Interviewer: What is the target?

Designer: A bacterial protein annotated as containing the C-terminal domain of peptidoglycan beta-N-acetylmuramidase NamZ. The sequence may cover just one domain.

Interviewer: And the site?

Designer: A mostly helical surface with adjoining loops, where aromatic and aliphatic side chains lie among charged ones. Our binder is a three-helix minibinder. Every structure and change in binding here comes from computation, with nothing measured experimentally.

Interviewer: The target sequence is: MGSIYWYASTCYFEGTALSEGRGTEKPFQIFGHPDLPKNMYAFTPISRDGAKEPKLKDKLCYGWNISGDEAAIVQSIEEKGIQLDWLVEAYKLFPNKEQFFLKPKSGKPTDYFFNKLAGNDDLRQQLMAGKTATEIKANWQPDLQAFKKIRKKYLLYPDFE

The starting binder is: SLSFIEFREFMYEELVKGKLKKETKKLFFEWVKQMFKFSQNPDSEKEFEKVKKLKKKVLEKAAKQ

Modelled complex:
Amino acid sequence: MGSIYWYASTCYFEGTALSEGRGTEKPFQIFGHPDLPKNMYAFTPISRDGAKEPKLKDKLCYGWNISGDEAAIVQSIEEKGIQLDWLVEAYKLFPNKEQFFLKPKSGKPTDYFFNKLAGNDDLRQQLMAGKTATEIKANWQPDLQAFKKIRKKYLLYPDFE
Amino acid sequence: SLSFIEFREFMYEELVKGKLKKETKKLFFEWVKQMFKFSQNPDSEKEFEKVKKLKKKVLEKAAKQ
Repeated sequence: MGSIYWYASTCYFEGTALSEGRGTEKPFQIFGHPDLPKNMYAFTPISRDGAKEPKLKDKLCYGWNISGDEAAIVQSIEEKGIQLDWLVEAYKLFPNKEQFFLKPKSGKPTDYFFNKLAGNDDLRQQLMAGKTATEIKANWQPDLQAFKKIRKKYLLYPDFE
Repeated sequence: SLSFIEFREFMYEELVKGKLKKETKKLFFEWVKQMFKFSQNPDSEKEFEKVKKLKKKVLEKAAKQ
């Protein structure tokens, strides 16, 4: 189940021009695009059970393979949380920035597949603004702390709704 | 309320640190499975609404455990 642990960190590639690894043996742990640097990890998505028509089917892609044993993956998430460094780097390396995010027919921000995966337009805007993974994650902290305060209140006053 | 990405950050931290009760963990994995299903049909408003509804349920359960 290595891919389920990485999914929170790499699911966003489904909303981009990059292959997210469907059509490989390790979806969400292998990701890339034909236009990324050719010295990177090479792979080709192919038709297979669970992914008959994967993105970039039969095209040689370059990118990352971050697979490993499950214990190492769990430890990495425990230490760093979800990781956005590959997404930030992919945006930087992608030659045609205007084509990085898969565009909806409507043009509406709420209709971008990337934004549906993130649950807002903020992540897309932060990537386009050149923010680092650290800066992006820092923006989450007010909401996370507010939620943790609500949880603490429930523990003190059980059954108050 | 947490965005999807903030929700994932909180829930994965709780998961890998062993802080989720059995029922909360099961419900979170149902949310992940629903996200996988939605991603295979990203134009489906019905599947996306299921994702949003499950997120709300998971957060309510996590807040009360």

Each mutant carries replacements in the binder and is compared with the template, the best design so far. Take E6->R with A63->Y. E6 rests against target W140 and the like-charged D143, and A63 against F147 and Y154.

Designer: The pair is expected to hurt. R6 forms salt bridges with target D122 and D143 and a hydrogen bond with N139, while Y63 keeps alanine's partners. These attractive contacts don't explain the setback.

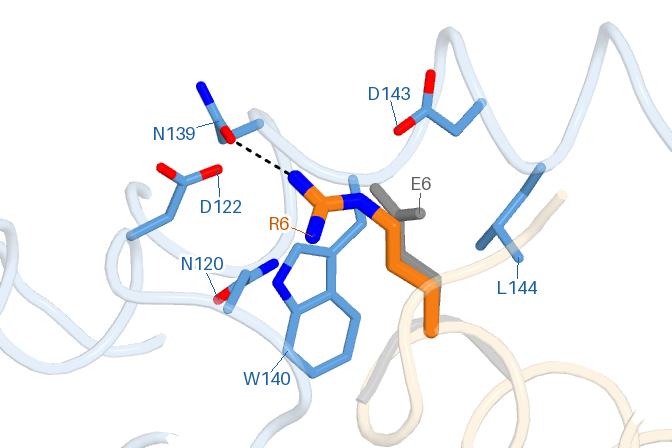
E6->R near target D122, N139, W140 and D143, with the old side chain gray, the new one orange and target residues blue. Here and below, any dashes link polar atoms that lie close in one sampled model; the text follows the consensus of the predictions, so the two can differ.

Interviewer: What about F4->D, K17->Y and S39->F? F4 lies against target A118 and G119, with a backbone hydrogen bond to A118. K17 touches E78, and S39 hydrogen-bonds to E14 and R22 beside F113.

Designer: This mutant is expected to hurt badly. No reliable binding arrangement emerges, so any reason is a guess, though phenylalanine cannot supply serine's side-chain hydrogen bonds.

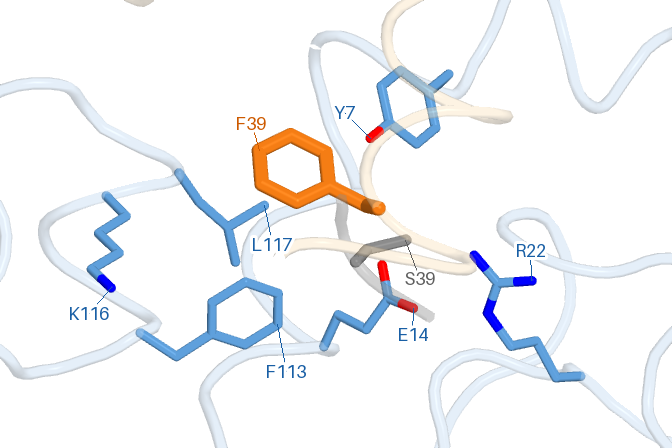
S39->F with target E14, R22 and F113.

Interviewer: And F10->W with F48->Q? F10 meets target F147 and K148, and F48 meets K116.

Designer: Expect them to hurt a lot. W10 touches target F147 and R151, Q48 has no lasting partner, and binder L15 and V16 lose hydrophobic contacts. The larger ring may displace the first helix, but its effect isn't separable from that of Q48.

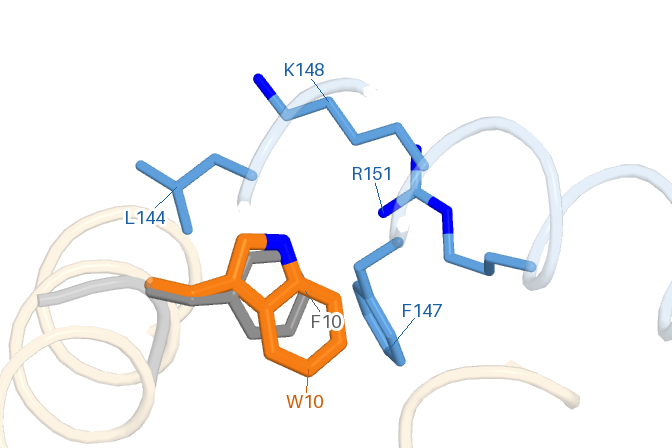
F10->W with target F147, K148 and R151.

Interviewer: Consider L15->I and F38->A. L15 touches target Y5, while F38 lies against F113 and K116.

Designer: Together they are expected to hurt severely. Neither new residue holds contact with the target. Alanine probably cannot span the gap the ring filled, and isoleucine branches closer to the backbone than leucine does.

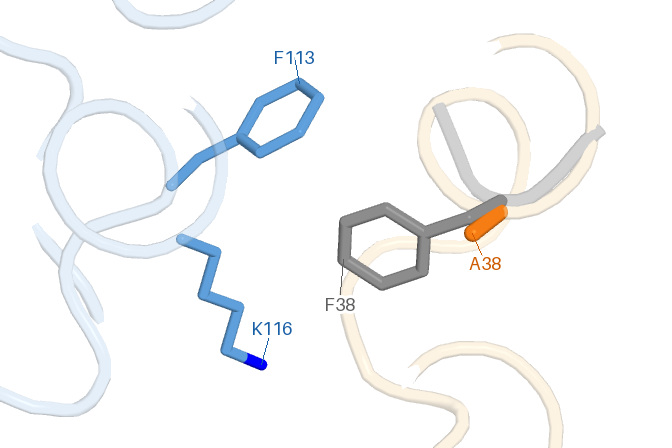
F38->A with target F113 and K116.

Interviewer: How do R8->M and E9->S fare? R8 touches target A8 and hydrogen-bonds to target Y12 and the L117 backbone. E9 touches W140, hydrogen-bonds to the I82 backbone and forms a salt bridge with K137.

Designer: They are expected to make little difference, so the template stays. Those polar bonds vanish, but M8 nestles among target Y7, A8, C11 and Y12, and S9 touches I82 and W140. Nonpolar contact may compensate.

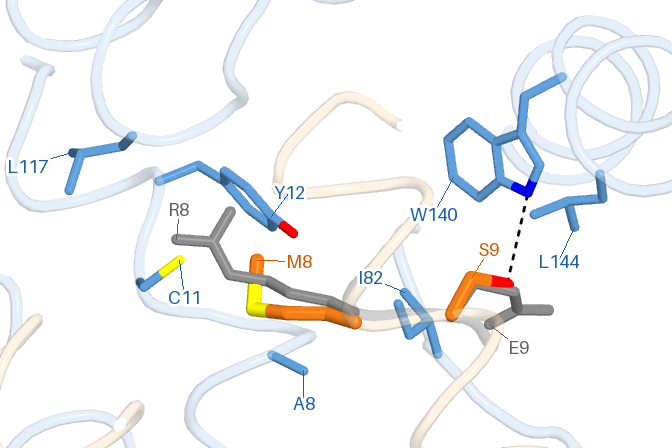
R8->M and E9->S with target A8, C11, Y12, I82 and W140.

Interviewer: What of L15->A with A62->G? L15 touches target Y5, and A62's backbone hydrogen-bonds to R151.

Designer: That is expected to hurt. G62 keeps the bond, but A15 falls short of the target, and binder Y12 and V16 also lose contacts. Leucine may help seat this end of the helix, although glycine could also loosen the third helix.

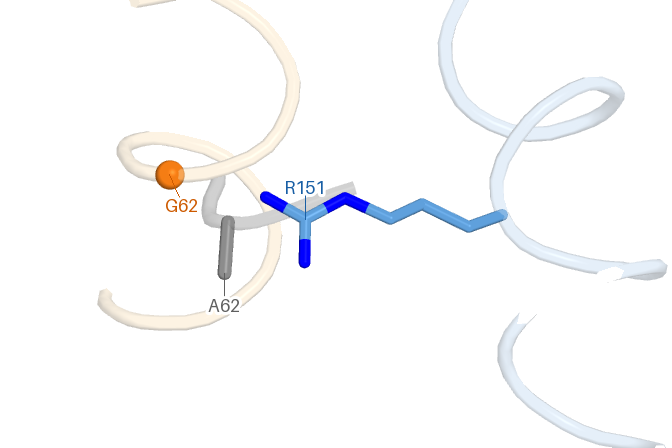
A62->G with target R151.

Interviewer: Take Y12->F and A63->V. Binder Y12 hydrogen-bonds to the target's I4 backbone and touches its Y5 and A8. A63 meets F147 and Y154.

Designer: I expect them neither to help nor to hurt. F12 retains target Y5 and A8 without the hydrogen bond, suggesting the hydroxyl is dispensable. V63 adds contact with R151.

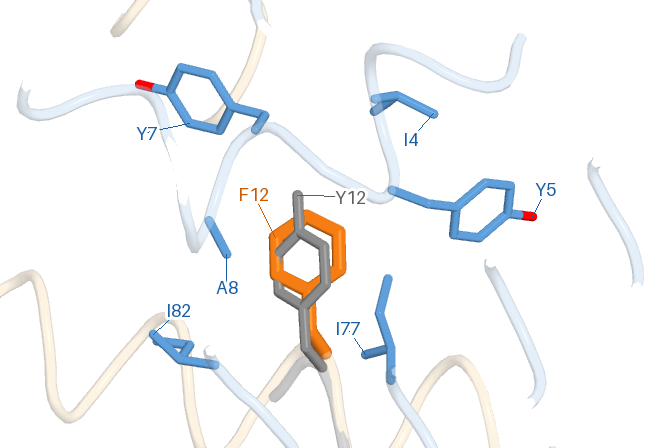
Y12->F with target I4, Y5 and A8.

Interviewer: And E9->I with F38->Y? E9 engages target I82, K137 and W140, and F38 meets F113 and K116.

Designer: These are expected to hurt greatly. I9 touches target W140 and L144 but loses the polar bonds, and Y38 has no consistent partner. The mutant with S9 tolerates losing those bonds, so isoleucine's shape or the lost contact at 38 seems likelier to matter.

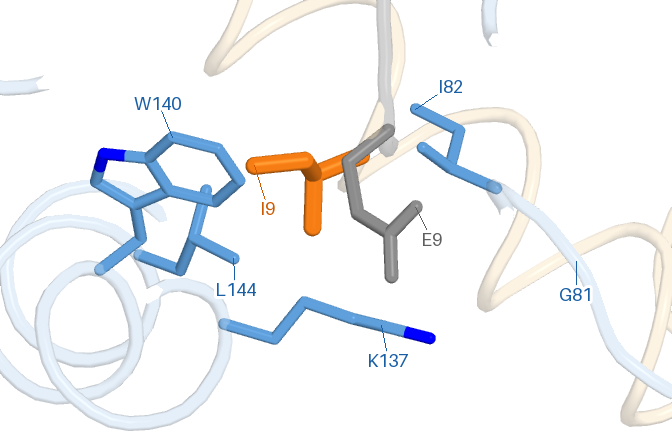
E9->I with target I82, K137, W140 and L144.

Interviewer: What happens with L2->Q, R8->G and K64->E? L2 lies against target D143, L144 and F147. R8 engages the target's A8, Y12 and L117, and K64 touches Y154.

Designer: The combination is expected to hurt heavily, and its placement is uncertain. Making position 2 polar and putting flexible glycine inside the first helix are both plausible causes.

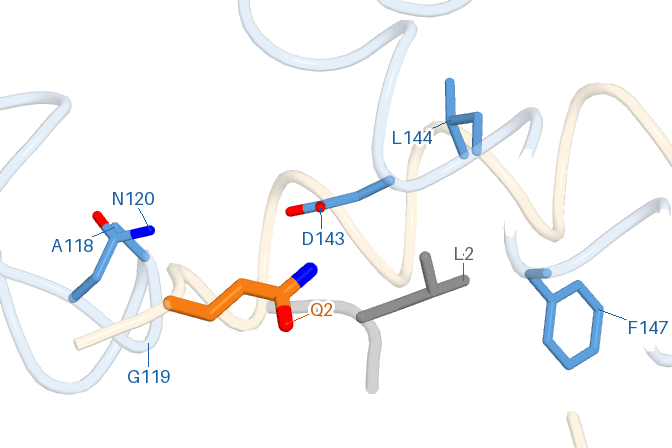
L2->Q, overlaid on the template's pose, with target D143, L144 and F147.

Interviewer: How about E6->D and Y12->R? E6 touches target W140 and D143, while binder Y12 meets the target's I4, Y5 and A8.

Designer: They are expected to hurt sharply, with no dependable pose to inspect. Arginine may suit that nonpolar patch poorly, and aspartate has less reach than glutamate.

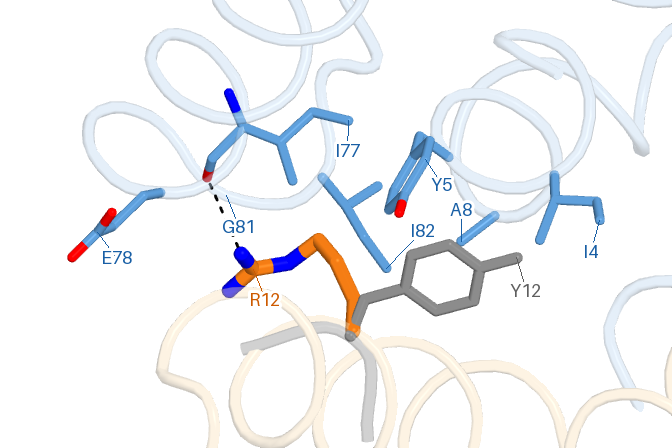
Y12->R with target I4, Y5, A8 and I77.

Interviewer: Consider F10->R with F36->M. F10 touches target F147 and K148, and F36 touches Y7 and F28.

Designer: This pair is expected to help, and it becomes the template. R10 keeps target F147 despite the positive K148 and R151 nearby. M36 keeps both partners and adds a backbone hydrogen bond to R22, while binder D43 gains a salt bridge with target K105. Flexible methionine may fit better, but neither replacement is isolated.

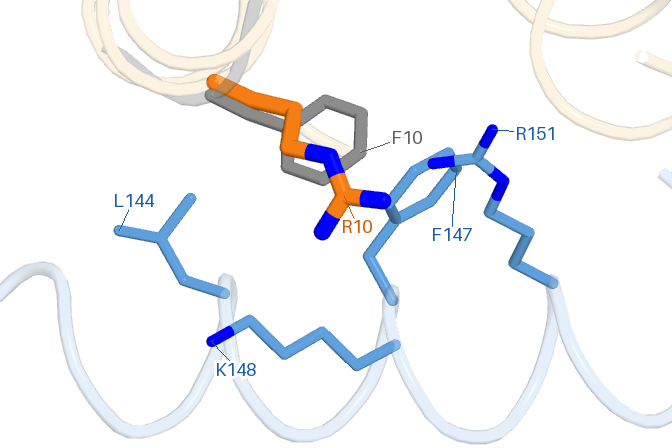
F10->R with target F147, K148 and R151.

Interviewer: On that template, what do L2->Q and F4->Y do? L2 meets target D143, L144 and F147, and F4 sits along A118 and G119.

Designer: Both together are expected to hurt a great deal. Q2 and Y4 only graze the target, and the backbone bond to A118 disappears. Losing leucine's hydrophobic hold may unseat the binder's N-terminus.

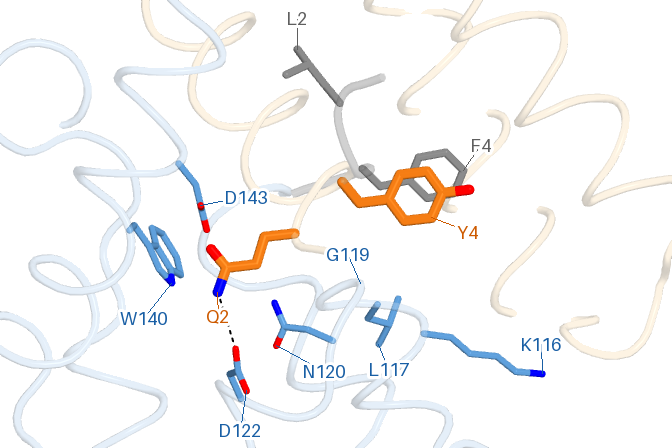
L2->Q and F4->Y, with the old binder overlaid on the new pose, near target K116, L117, G119 and D143.

Interviewer: And L2->N, F4->N and E6->D? L2 and F4 have those same partners, and E6 touches target W140 and D143.

Designer: Again, expect them to hurt badly. N4 keeps the bond to target A118 and adds others to the K116 and L117 backbones, but N2 merely brushes G119 and D6 loses contact. The extra bonds apparently cannot make up for the lost packing.

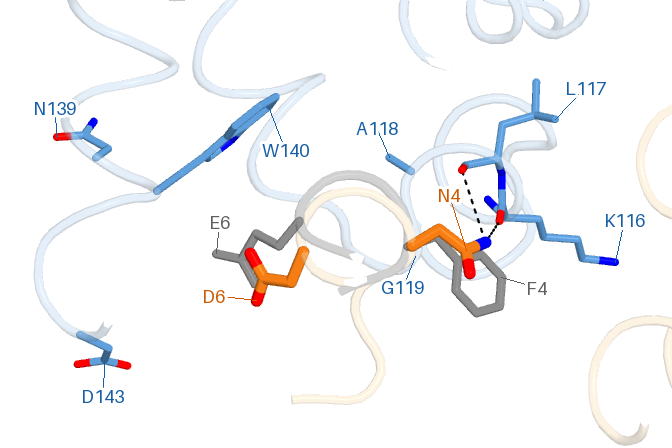
F4->N and E6->D with target K116, L117, A118, W140 and D143.

Interviewer: What about E9->D, V32->T and A62->M? E9 engages target I82, K137 and W140, V32 touches Y7, and A62's backbone bonds to R151.

Designer: The trio is expected to hurt. D9 keeps only target W140, T32 touches I4 and Y7, and M62 retains the backbone bond. Aspartate may carry its charge too short a distance to pair with K137, though the other replacements could contribute.

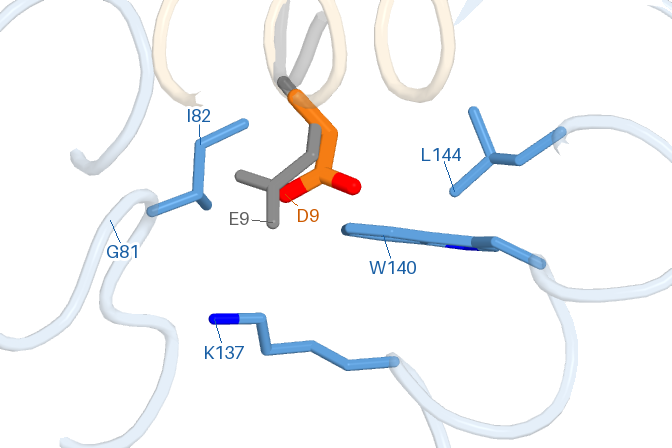
E9->D with target I82, K137 and W140.

Interviewer: Take I5->K with A63->F. I5 sits among target Y12, L84 and W140, its backbone bonded to A118. A63 touches Y154.

Designer: Those are expected to hurt substantially. The binder shifts, leaving K5 against only target A118 and F63 against R151. A long, positive side chain may not fit the pocket at 5, and a ring may crowd 63.

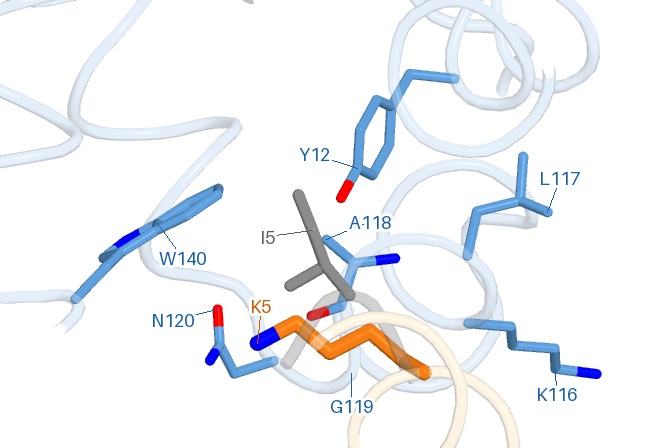
I5->K with target Y12, A118 and W140.

Interviewer: How do Y12->M and A62->V fare? Binder Y12 bonds to the target's I4 backbone and touches its Y5 and A8. A62's backbone bonds to R151.

Designer: They are expected to help, and both carry forward. M12 gives up the hydrogen bond, keeps target Y5 and A8, and reaches I77. V62 preserves its backbone bond. Methionine may mold to the nonpolar patch better than a ring, though valine may share the credit.

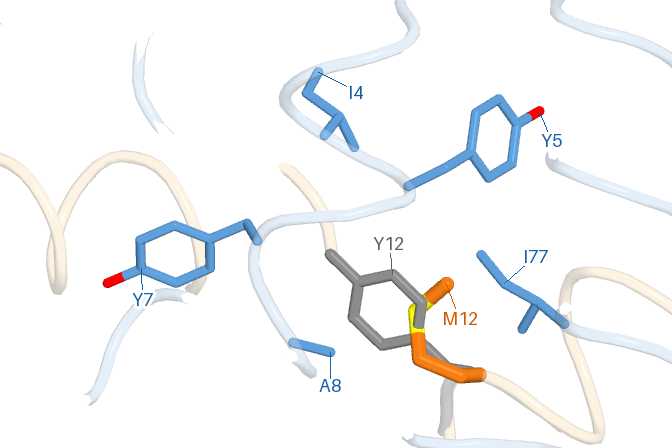
Y12->M with target I4, Y5, A8 and I77.

Interviewer: What of I5->S, R10->Y and K55->H? I5 touches target Y12, L84 and W140 and bonds to A118 through its backbone. R10 meets F147 near R151, and K55 has no regular partner.

Designer: This mutant is expected to help, giving a new template. S5 keeps target W140 and the backbone bond, adding hydrogen bonds to target Y12 and the A118 backbone. Y10 lies against F147 and K148, and H55 stays clear of the target. Satisfying the pocket's polar groups and removing a charge near R151 may both contribute.

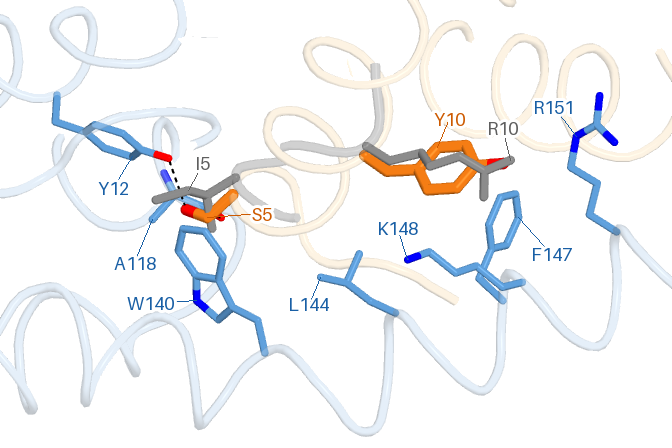
I5->S and R10->Y with target Y12, A118, W140, F147 and K148.

Interviewer: And F4->Y, S5->D and A63->T? F4 runs along target K116 through G119, S5 bonds to target Y12 and A118 beside W140, and A63 touches F147 and Y154.

Designer: Little change is expected, so the template stands. Y4 keeps the backbone bond to A118, D5 hydrogen-bonds to target Y12 and N120, and T63 touches only Y154. Since tyrosine is tolerated here, glutamine looks the likelier problem in the earlier pairing of L2->Q and F4->Y.

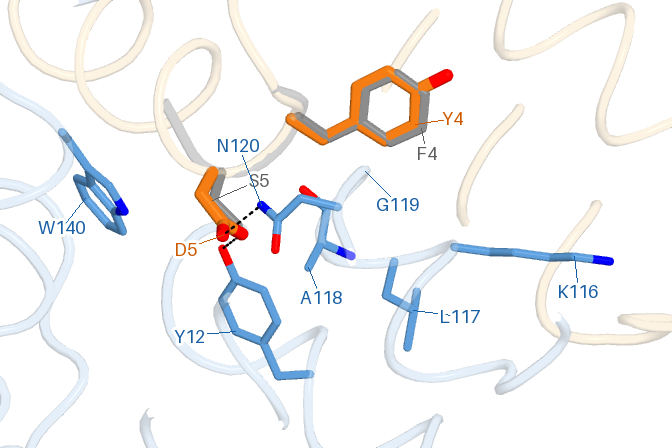
S5->D and F4->Y with target Y12, A118, G119, N120 and W140.

Interviewer: Consider S3->G, M12->Q and F48->Y. S3 skims target A118 and N120, M12 meets the target's Y5, A8, I77 and I82, and F48 touches K116.

Designer: Expect this set to hurt. G3 remains peripheral, and Y48 adds a hydrogen bond to the target's K116 backbone. Q12 bonds to the target's Y5 backbone, but of methionine's packing partners it keeps only I77. That trade probably suits the nonpolar patch poorly.

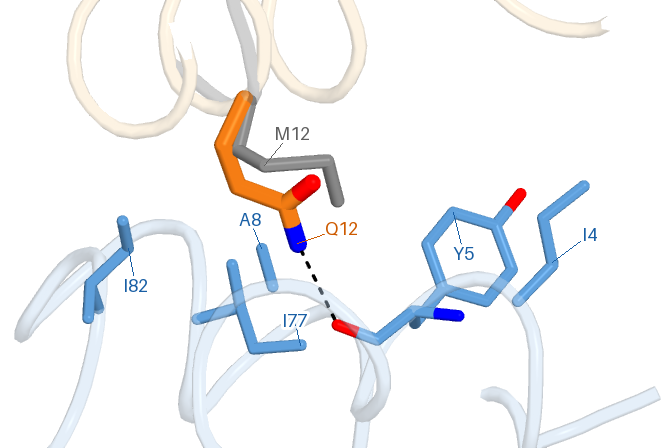
M12->Q with target Y5, A8, I77 and I82.

Interviewer: Which design comes out best overall?

Designer: The template carrying I5->S, F10->Y, Y12->M, F36->M, K55->H and A62->V. It is predicted to bind far better than the start, with a confidently modelled interface. Its sequence is: SLSFSEFREYMMEELVKGKLKKETKKLFFEWVKQMMKFSQNPDSEKEFEKVKKLHKKVLEKVAKQ

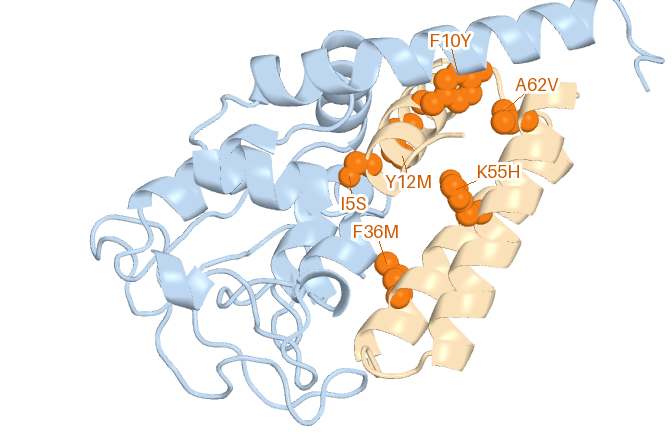
The final complex, with the target pale blue, the binder pale orange and side chains that differ from the start as orange spheres.

Interviewer: So what does this target want from a binder?

Designer: The replacements come in groups, so preferences at single positions are inferences. Along the binder's first helix and the loop before it, the predictions favor leucine at 2 against target L144 and F147, an aromatic at 4 with its backbone bonded to A118, and a small hydrogen-bonding residue at 5 near target Y12. They favor tyrosine at 10 against F147, methionine at 12 among the target's Y5, A8, I77 and I82, and leucine at 15. Binder E6, R8 and E9 remain, though the polar bonds at 8 and 9 appear replaceable.

Farther along, they favor methionine at 36 against target Y7, phenylalanine at 38 and 48 by K116, serine at 39 bonded to E14, and modest side chains at 62 and 63.

They argue against polar residues at binder positions 2 and 12, lysine at 5, aspartate at 6 or 9, glycine within helices and rings at 63. Extra hydrogen bonds or salt bridges do not guarantee better predicted binding, especially when hydrophobic contact is lost in exchange.